An antibody Fv against a Bacteroides DUF4248 protein, edit by edit

The target is a DUF4248 domain-containing protein from Bacteroides heparinolyticus, and the sequence used here may be just one domain of it.

Target sequence: MKSMKNFAEPDEVESWPVRPYSKSVLACAYAPEIGERSALNRLSRWLRQNTLLYQRLLQASYRPTQQIFTSKQVELIFEYLGRP

The binder is an antibody Fv, made of a VH and a VL chain.

Starting design: VH: DVQLQESGPSLVKPSQTLSLTCSVTGDSIKSEYWSWIRKFPGNRLEYMGYVLDDGLIGYNPSLKSRISITRDTSKNQYYLDLNSVTTEDTATYYCANSKGTYWGQGTLVTVSA VL: DIVLTQSPATLSVTPGNSVSLSCRASQSIVRNSHWYQQKSHESPRLLIKYASQNVSGIPSRFRGRGRGTRFRLSINSVETEDFGMYFCQQSIRDPLTFGGGTKLEIK

Modelled complex:
Amino acid sequence: MKSMKNFAEPDEVESWPVRPYSKSVLACAYAPEIGERSALNRLSRWLRQNTLLYQRLLQASYRPTQQIFTSKQVELIFEYLGRP
Amino acid sequence: DVQLQESGPSLVKPSQTLSLTCSVTGDSIKSEYWSWIRKFPGNRLEYMGYVLDDGLIGYNPSLKSRISITRDTSKNQYYLDLNSVTTEDTATYYCANSKGTYWGQGTLVTVSA
Amino acid sequence: DIVLTQSPATLSVTPGNSVSLSCRASQSIVRNSHWYQQKSHESPRLLIKYASQNVSGIPSRFRGRGRGTRFRLSINSVETEDFGMYFCQQSIRDPLTFGGGTKLEIK
């Protein structure tokens, strides 16, 4: 569900606290201009093609088949990819 | 107070191996990801590769067949070996942490007959 | 590879004036654009991370913005110490790449 932004909000005020998120929620947040399947595929490619991040994720028990990122995994994703 | 310093020869002949050392003081290299970057004449920067805390290594694909990055945690040093160099490898070589917050001073390596 | 294209190649400015430098990515890197300054005979210095995040010790006159494929570095009231090279860099996927740089020089 998308809602219209408030007139007074700047584009980069969006806060993404470190906590668990579904993979689809984050994927769509990173790529709001494309469909969910494509967004998930893009995020999966980014994770695997960023060796610094991917190794840290594996050390934090990441599995490619996961549906939900843990708080630690989200912290790492935001550290290496930036917040959406 | 973290400091990085590159050391090694400033002149290397074509077809030889360029070998550099980065010495890190003020923190341990065990928990960071450490990188080599080079700057060519003409101000082009190239990210060469890095070594991870568990020994896993990532290389720029353009260098994959020629590059090796290793570390020695007891000496708090990491290393670059670049094989089969040509004059196109003449550059200033930097060591840095992968986040880019600490850099060495850089060392110019000239590849010349 | 993700190509970062910086423009202009050279930017001449009188100290006290403000400037804006551009970086365009060949594909979306979301906010994963970082900016470095390199003065003559010095190492690169990180100025801005993740498009707009401040870096400790960097003057507040340096500000970044952007998302997707278009990024800018602004320098308000350029000081003489600011002249040198500026590079954008992405770290969203391997290989990590730098832009070709913008030279900031005195007008």

The site on the target takes in a helical stretch from Arg42 to Arg56, broken by a turn at Asn50, a patch from Ala29 to Glu33, and the end of the chain, where a helix carrying Glu79, Tyr80 and Leu81 runs out into a tail ending at Pro84. At the start, VH lies mainly against target Thr51 to Arg56, CDR-L3 meets Trp46 and Gln49 to Thr51, and CDR-L1 and CDR-L2 face the chain's end.

All structures here are computer models, and every binding outcome is a prediction drawn from them, not a measurement. Numbering is sequential along each chain, with no antibody scheme. Binder residues always carry VH or VL, and other residues are the target's. Each trial is made on the running best and compared with it.

True or false: relative to the starting design, VL Y50Q would favor binding? False; predicted binding is about the same, and the tyrosine stays. In CDR-L2, VL Tyr50 hydrogen bonds to the backbone of Glu79 and rests against Leu81 and Gly82. Glutamine keeps that bond and adds one to the Gly82 backbone, but gives up the packing on Leu81, while neighboring contacts shuffle. A long polar side chain can apparently stand in for the ring.

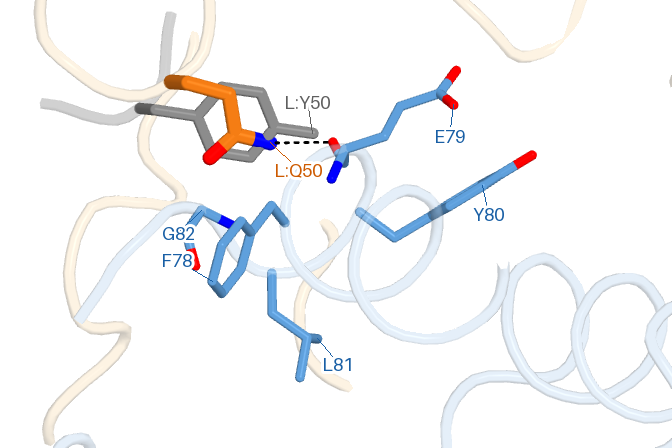
VL Y50Q beside target Phe78 to Gly82, with the old side chain in gray, the new one in orange and target residues in blue. Throughout, dashed lines are the polar contacts of just the one model drawn; the description keeps to bonds found in a majority of the models.

The VH L56I variant is a better binder than the running best: agree or disagree? Agree, it is predicted to bind better, and the replacement is carried forward. This CDR-H2 position packs against Gln55 with either side chain. Isoleucine branches closer to the backbone and may sit more firmly, but the contacts do not explain the gain: none is added, and VL Asn32 and VL Asp94 even lose some packing.

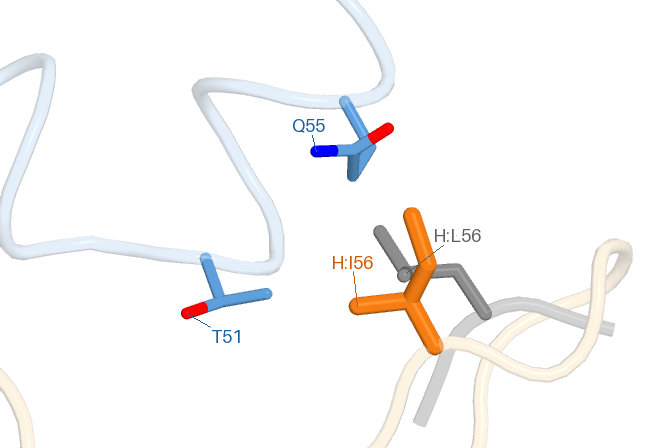
VH L56I with target Thr51 and Gln55.

What impact does VL N32L have on binding strength? Predicted strength falls sharply, and the variant is dropped. VL Asn32, in CDR-L1, hydrogen bonds to the backbone of Tyr80 and Leu81. With leucine, the model can no longer place the binder reliably. The last turn of a helix leaves carbonyl oxygens exposed, and an amide suits them well. Leucine is similar in size but has no donor, so it probably covers those groups without satisfying them.

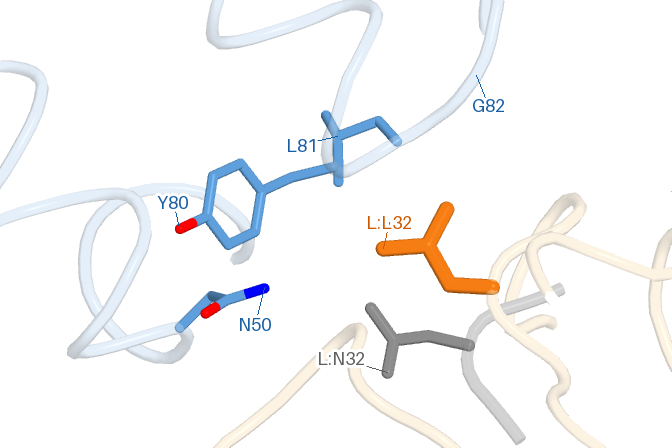
VL N32L with target Asn50, Tyr80, Leu81 and Gly82.

Would you expect VL Y50T to help this binder engage the target? No, it is predicted to hinder engagement, so the tyrosine remains. VL Tyr50 bonds to the Glu79 backbone and lies along Tyr80, Leu81 and Gly82, whereas the threonine variant has no dependable modeled position. Threonine has a hydroxyl too, but close to its own backbone. Since glutamine is tolerated, the likely requirement is a donor with enough reach.

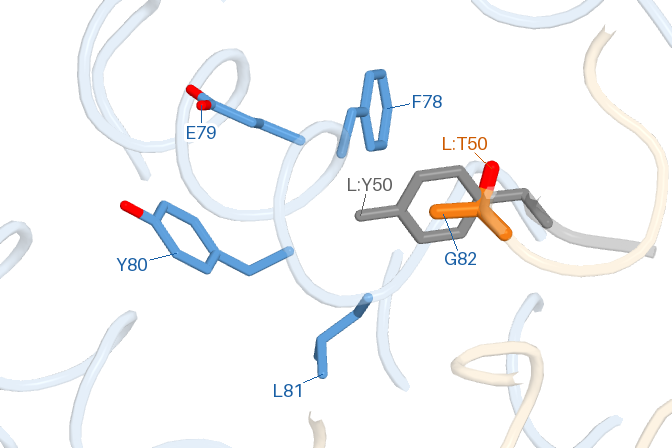
VL Y50T with target Phe78 to Gly82.

Is it true or false that VL R93T would favor binding relative to the running best? True, according to the prediction, and this becomes the running best. VL Arg93, in CDR-L3, leans only on Gln49 at this stage. Threonine keeps that contact and also meets Trp46. A compact, branched side chain plausibly fits against the indole better than a long, charged one, especially on a helix that already carries Arg42 and Arg45.

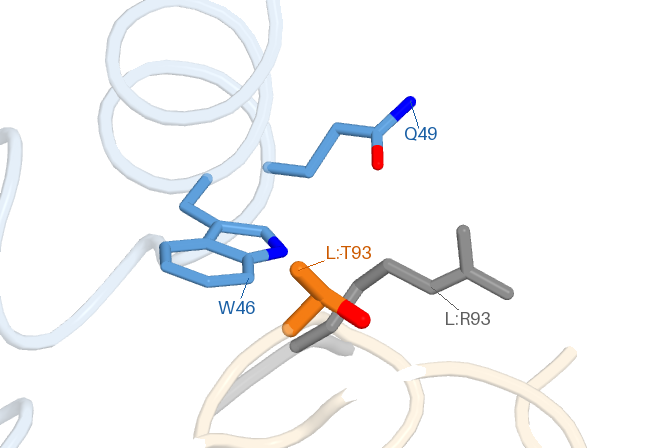
VL R93T with target Trp46 and Gln49.

Would you agree that the VL R31D/N32G variant is the better binder? Disagree; it is predicted to bind far worse and is set aside. In CDR-L1, VL Arg31 bonds to the backbone of Arg83 and Pro84 and packs on the proline, while VL Asn32 holds the Tyr80 and Leu81 backbone. The variant yields no trustworthy complex. Aspartate cannot donate to carbonyl oxygens and glycine has no side chain, so both holds are probably lost, though their shares of the damage cannot be separated.

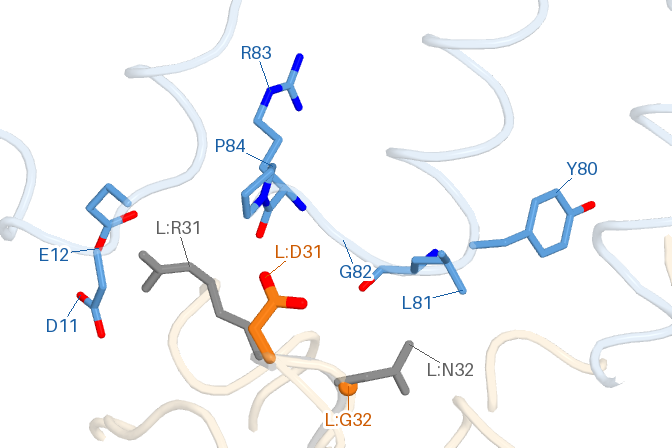
VL R31D/N32G laid onto the earlier design's pose, with target Asp11, Glu12 and Tyr80 to Pro84.

How does VL S28R/R31I affect binding strength? It drops steeply in the prediction, and neither replacement is kept. VL Ser28, also in CDR-L1, only grazes Glu33, Arg42 and Trp46, while VL Arg31 grips the tail. Again the model finds no convincing placement. Isoleucine cannot make the arginine's hydrogen bonds, and a new arginine at VL 28 could crowd or repel Arg42. Either or both may be responsible.

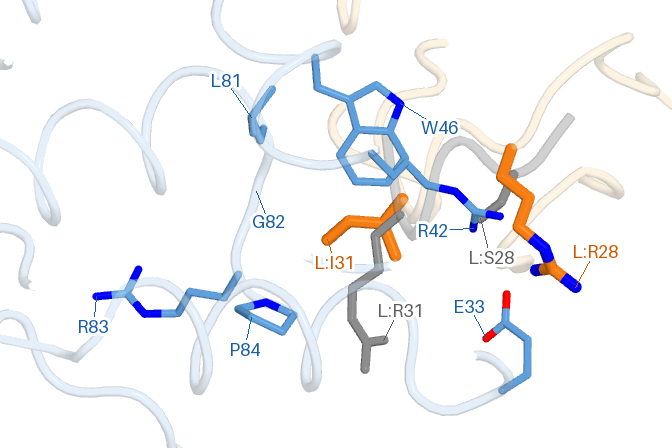
VL S28R/R31I with target Glu33, Arg42, Trp46 and Leu81 to Pro84.

Should VL Q27R help the binder engage the target? No, modeled engagement seems unaffected, and the glutamine stays. Neither side chain makes a lasting contact from this CDR-L1 position, which fits a spot at the rim of the interface. Elsewhere, VH Tyr50 loses its hydrogen bond to Thr51 at no evident cost.

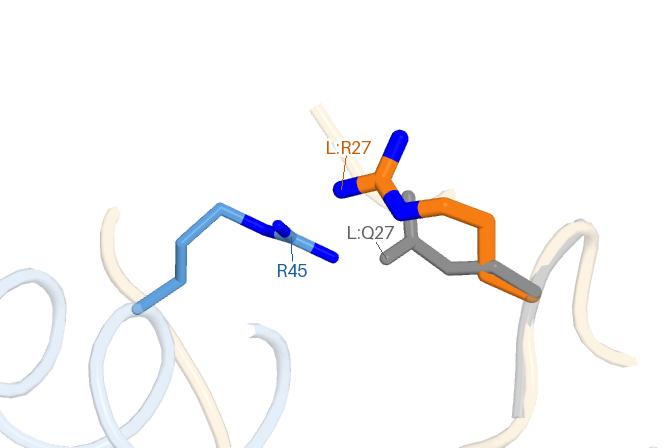
VL Q27R with target Arg45.

True or false: VH I56K/VL N32L would favor binding over the running best? False; it is predicted to disfavor binding strongly and is discarded. VH Ile56 had packed on Gln55 and VL Asn32 had bonded to the Tyr80 and Leu81 backbone, but the variant's position on the target is uncertain. VL N32L alone was already very damaging and could account for this, so we learn little about lysine at VH 56.

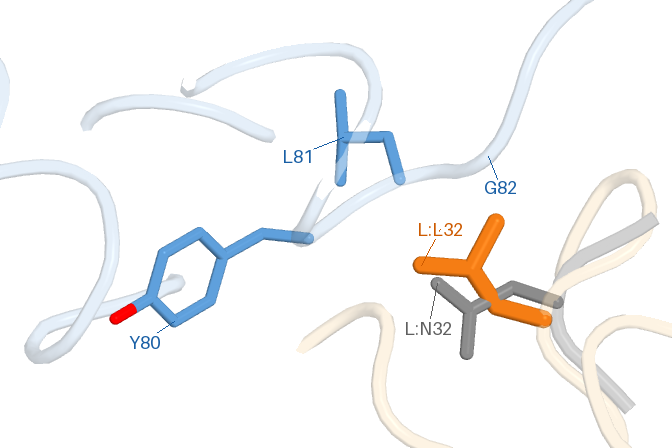
VL N32L with target Tyr80, Leu81 and Gly82.

The VL T93I variant binds better than the running best: do you agree? Agree, its predicted binding is stronger, and it takes over as the running best. Isoleucine touches the same residues as threonine, Trp46 and Gln49. It keeps the branched shape while trading a hydroxyl for a larger hydrocarbon group. The progression from arginine to threonine to isoleucine suggests that this spot rewards nonpolar surface against the tryptophan.

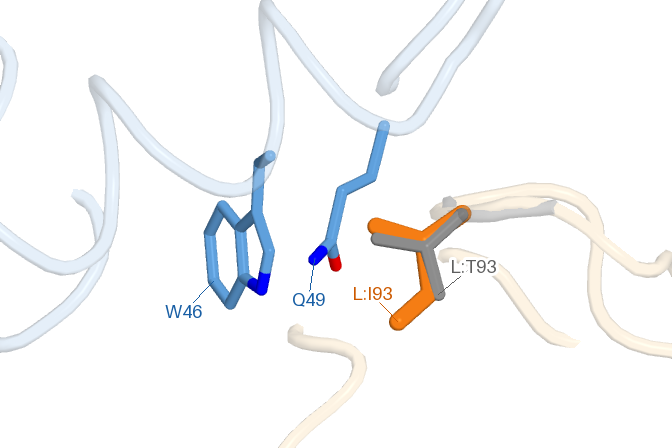
VL T93I with target Trp46 and Gln49.

What does VL R31K do to binding strength? Computed strength decreases, so the arginine is retained. VL Arg31 hydrogen bonds to the Pro84 backbone, whereas lysine only brushes Arg83 and Pro84. Positive charge alone therefore seems insufficient. Arginine's longer reach and broad guanidinium group probably matter, which also fits the losses in the paired trials that put aspartate or isoleucine here.

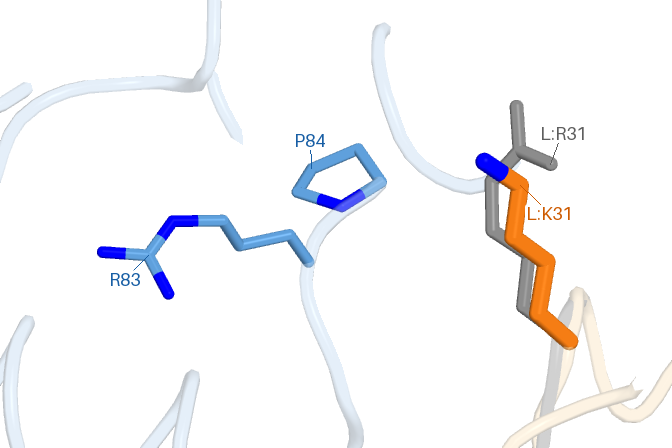
VL R31K with target Arg83 and Pro84.

Would you expect VH L52V to improve engagement? No, the predicted engagement is about equal, and the running best stands. VH Leu52, in CDR-H2, packs on the target's own Leu52 and on Gln55. The shorter valine only just reaches target Leu52. That so much contact can go without a clear penalty suggests the leucine contributes little.

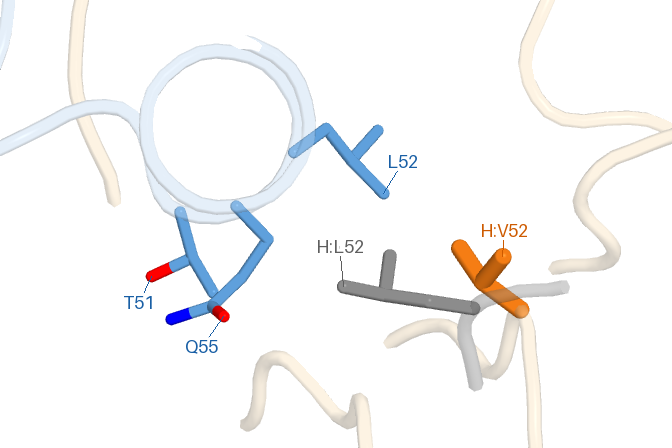
VH L52V with target Thr51, Leu52 and Gln55.

Relative to the running best, VH K99A would favor binding: true or false? False; the model expects weaker binding, and the lysine stays. VH Lys99, in CDR-H3, formed a salt bridge with Glu79 in the starting design but now only skims it. Alanine makes no lasting contact, and VH Tyr33 loses its contacts with Arg56 and Tyr80. The lysine may supply a loose electrostatic attraction or help position that tyrosine.

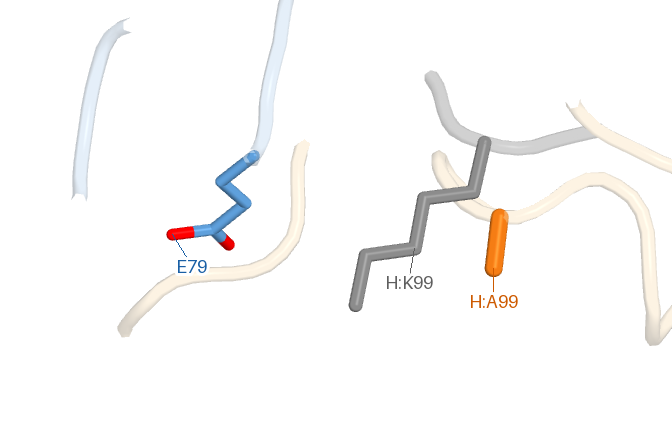
VH K99A with target Glu79.

Do you agree or disagree that the VH L52Y/VL V30A variant is a better binder? Agree, it is modeled to bind better, and both replacements are carried forward. The tyrosine at VH 52 keeps the packing on target Leu52 and exchanges Gln55 for Arg56, whose flat, charged side chain suits an aromatic partner. In CDR-L1, VL Val30 had touched Tyr30, Trp46 and Pro84, and alanine keeps only Trp46.

The surroundings shift as well. VH Tyr50 gains a bond to the backbone of target Leu52 and VH Ile56 gains packing on that residue, while VH Tyr33 lets go of Arg56 and VH Tyr50 stops packing on Thr51. The binder may be settling more closely around target Leu52, but neither replacement can be credited alone.

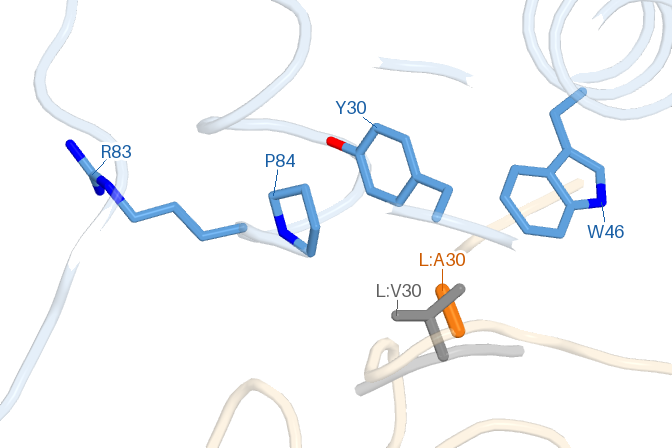
VL V30A with target Tyr30, Trp46, Arg83 and Pro84.

What is the impact of VL D94V on binding strength? Predicted strength is essentially unchanged, and the aspartate is kept. VL Asp94, in CDR-L3, makes a backbone-to-backbone hydrogen bond with Gln49 and also bonds to Thr51. Valine preserves the first and loses the second. VH Tyr50 picks up a bond to Thr51, which may compensate, amid other rearrangements around target Leu52. The main chain seems to matter more here than the side chain.

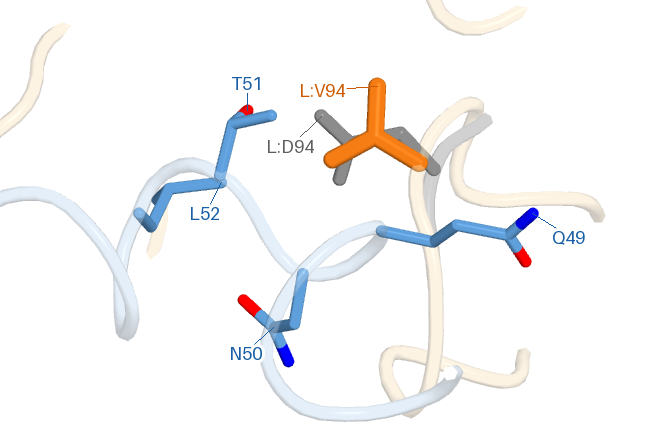
VL D94V with target Gln49, Asn50, Thr51 and Leu52.

Would you expect VH Y52F/VL A30V to help this binder engage the target? No, it is predicted to hinder engagement, and the pair is not adopted. VH Tyr52 packs on target Leu52 and Arg56, while phenylalanine makes only glancing contact with Arg56 and Gln59. VL Val30 regains Tyr30 and Pro84 alongside Trp46. VH Ile56 loses target Leu52, although VH Tyr33 and VH Tyr50 gain contacts. The missing hydroxyl may unseat the ring, or valine may hold the binder in a less favorable position; the paired change cannot distinguish these.

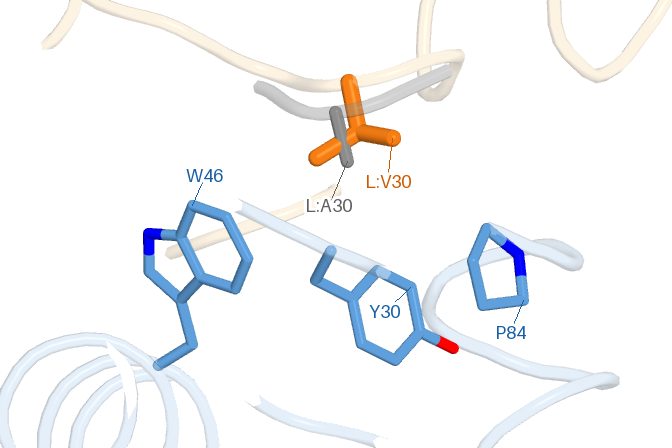
VL A30V with target Tyr30, Trp46 and Pro84.

The overall best design carries VH L52Y/L56I and VL V30A/R93I. It is predicted to bind far better than the starting design, and its interface is modeled with confidence.

Final design: VH: DVQLQESGPSLVKPSQTLSLTCSVTGDSIKSEYWSWIRKFPGNRLEYMGYVYDDGIIGYNPSLKSRISITRDTSKNQYYLDLNSVTTEDTATYYCANSKGTYWGQGTLVTVSA VL: DIVLTQSPATLSVTPGNSVSLSCRASQSIARNSHWYQQKSHESPRLLIKYASQNVSGIPSRFRGRGRGTRFRLSINSVETEDFGMYFCQQSIIDPLTFGGGTKLEIK

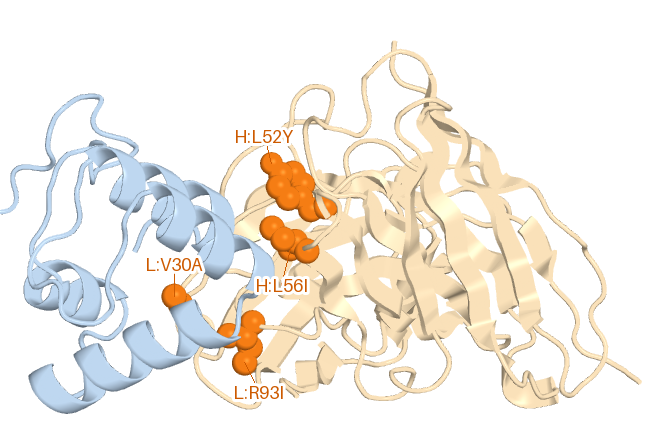
The whole final complex, with the target in pale blue, the binder in pale orange and the side chains that differ from the start as orange spheres.

The predictions favor, first, hydrogen bond donors for the exposed backbone at the end of the target: asparagine at VL 32 for Tyr80 and Leu81, a far-reaching donor such as tyrosine or glutamine at VL 50 for Glu79, and arginine at VL 31 beside Pro84, although the final model shows that arginine only packing there. Lysine at VH 99, near Glu79, is also preferred over alanine.

They also favor nonpolar packing on two patches. Trp46 is best met by isoleucine at VL 93, alongside VL Ile92, while the CDR-L3 backbone bonds to Gln49 and Asn50. Target Leu52, Gln55 and Arg56 are covered by VH Tyr33, VH Tyr50, isoleucine at VH 56 and tyrosine at VH 52, the last supported only together with alanine at VL 30.

VL 27 and VL 94 tolerate the replacements tried, even though VL Gln27 bonds to Arg45 in the final model. What the predictions advise against is leucine at VL 32, a short side chain like threonine at VL 50, and giving up VL Arg31, even for lysine.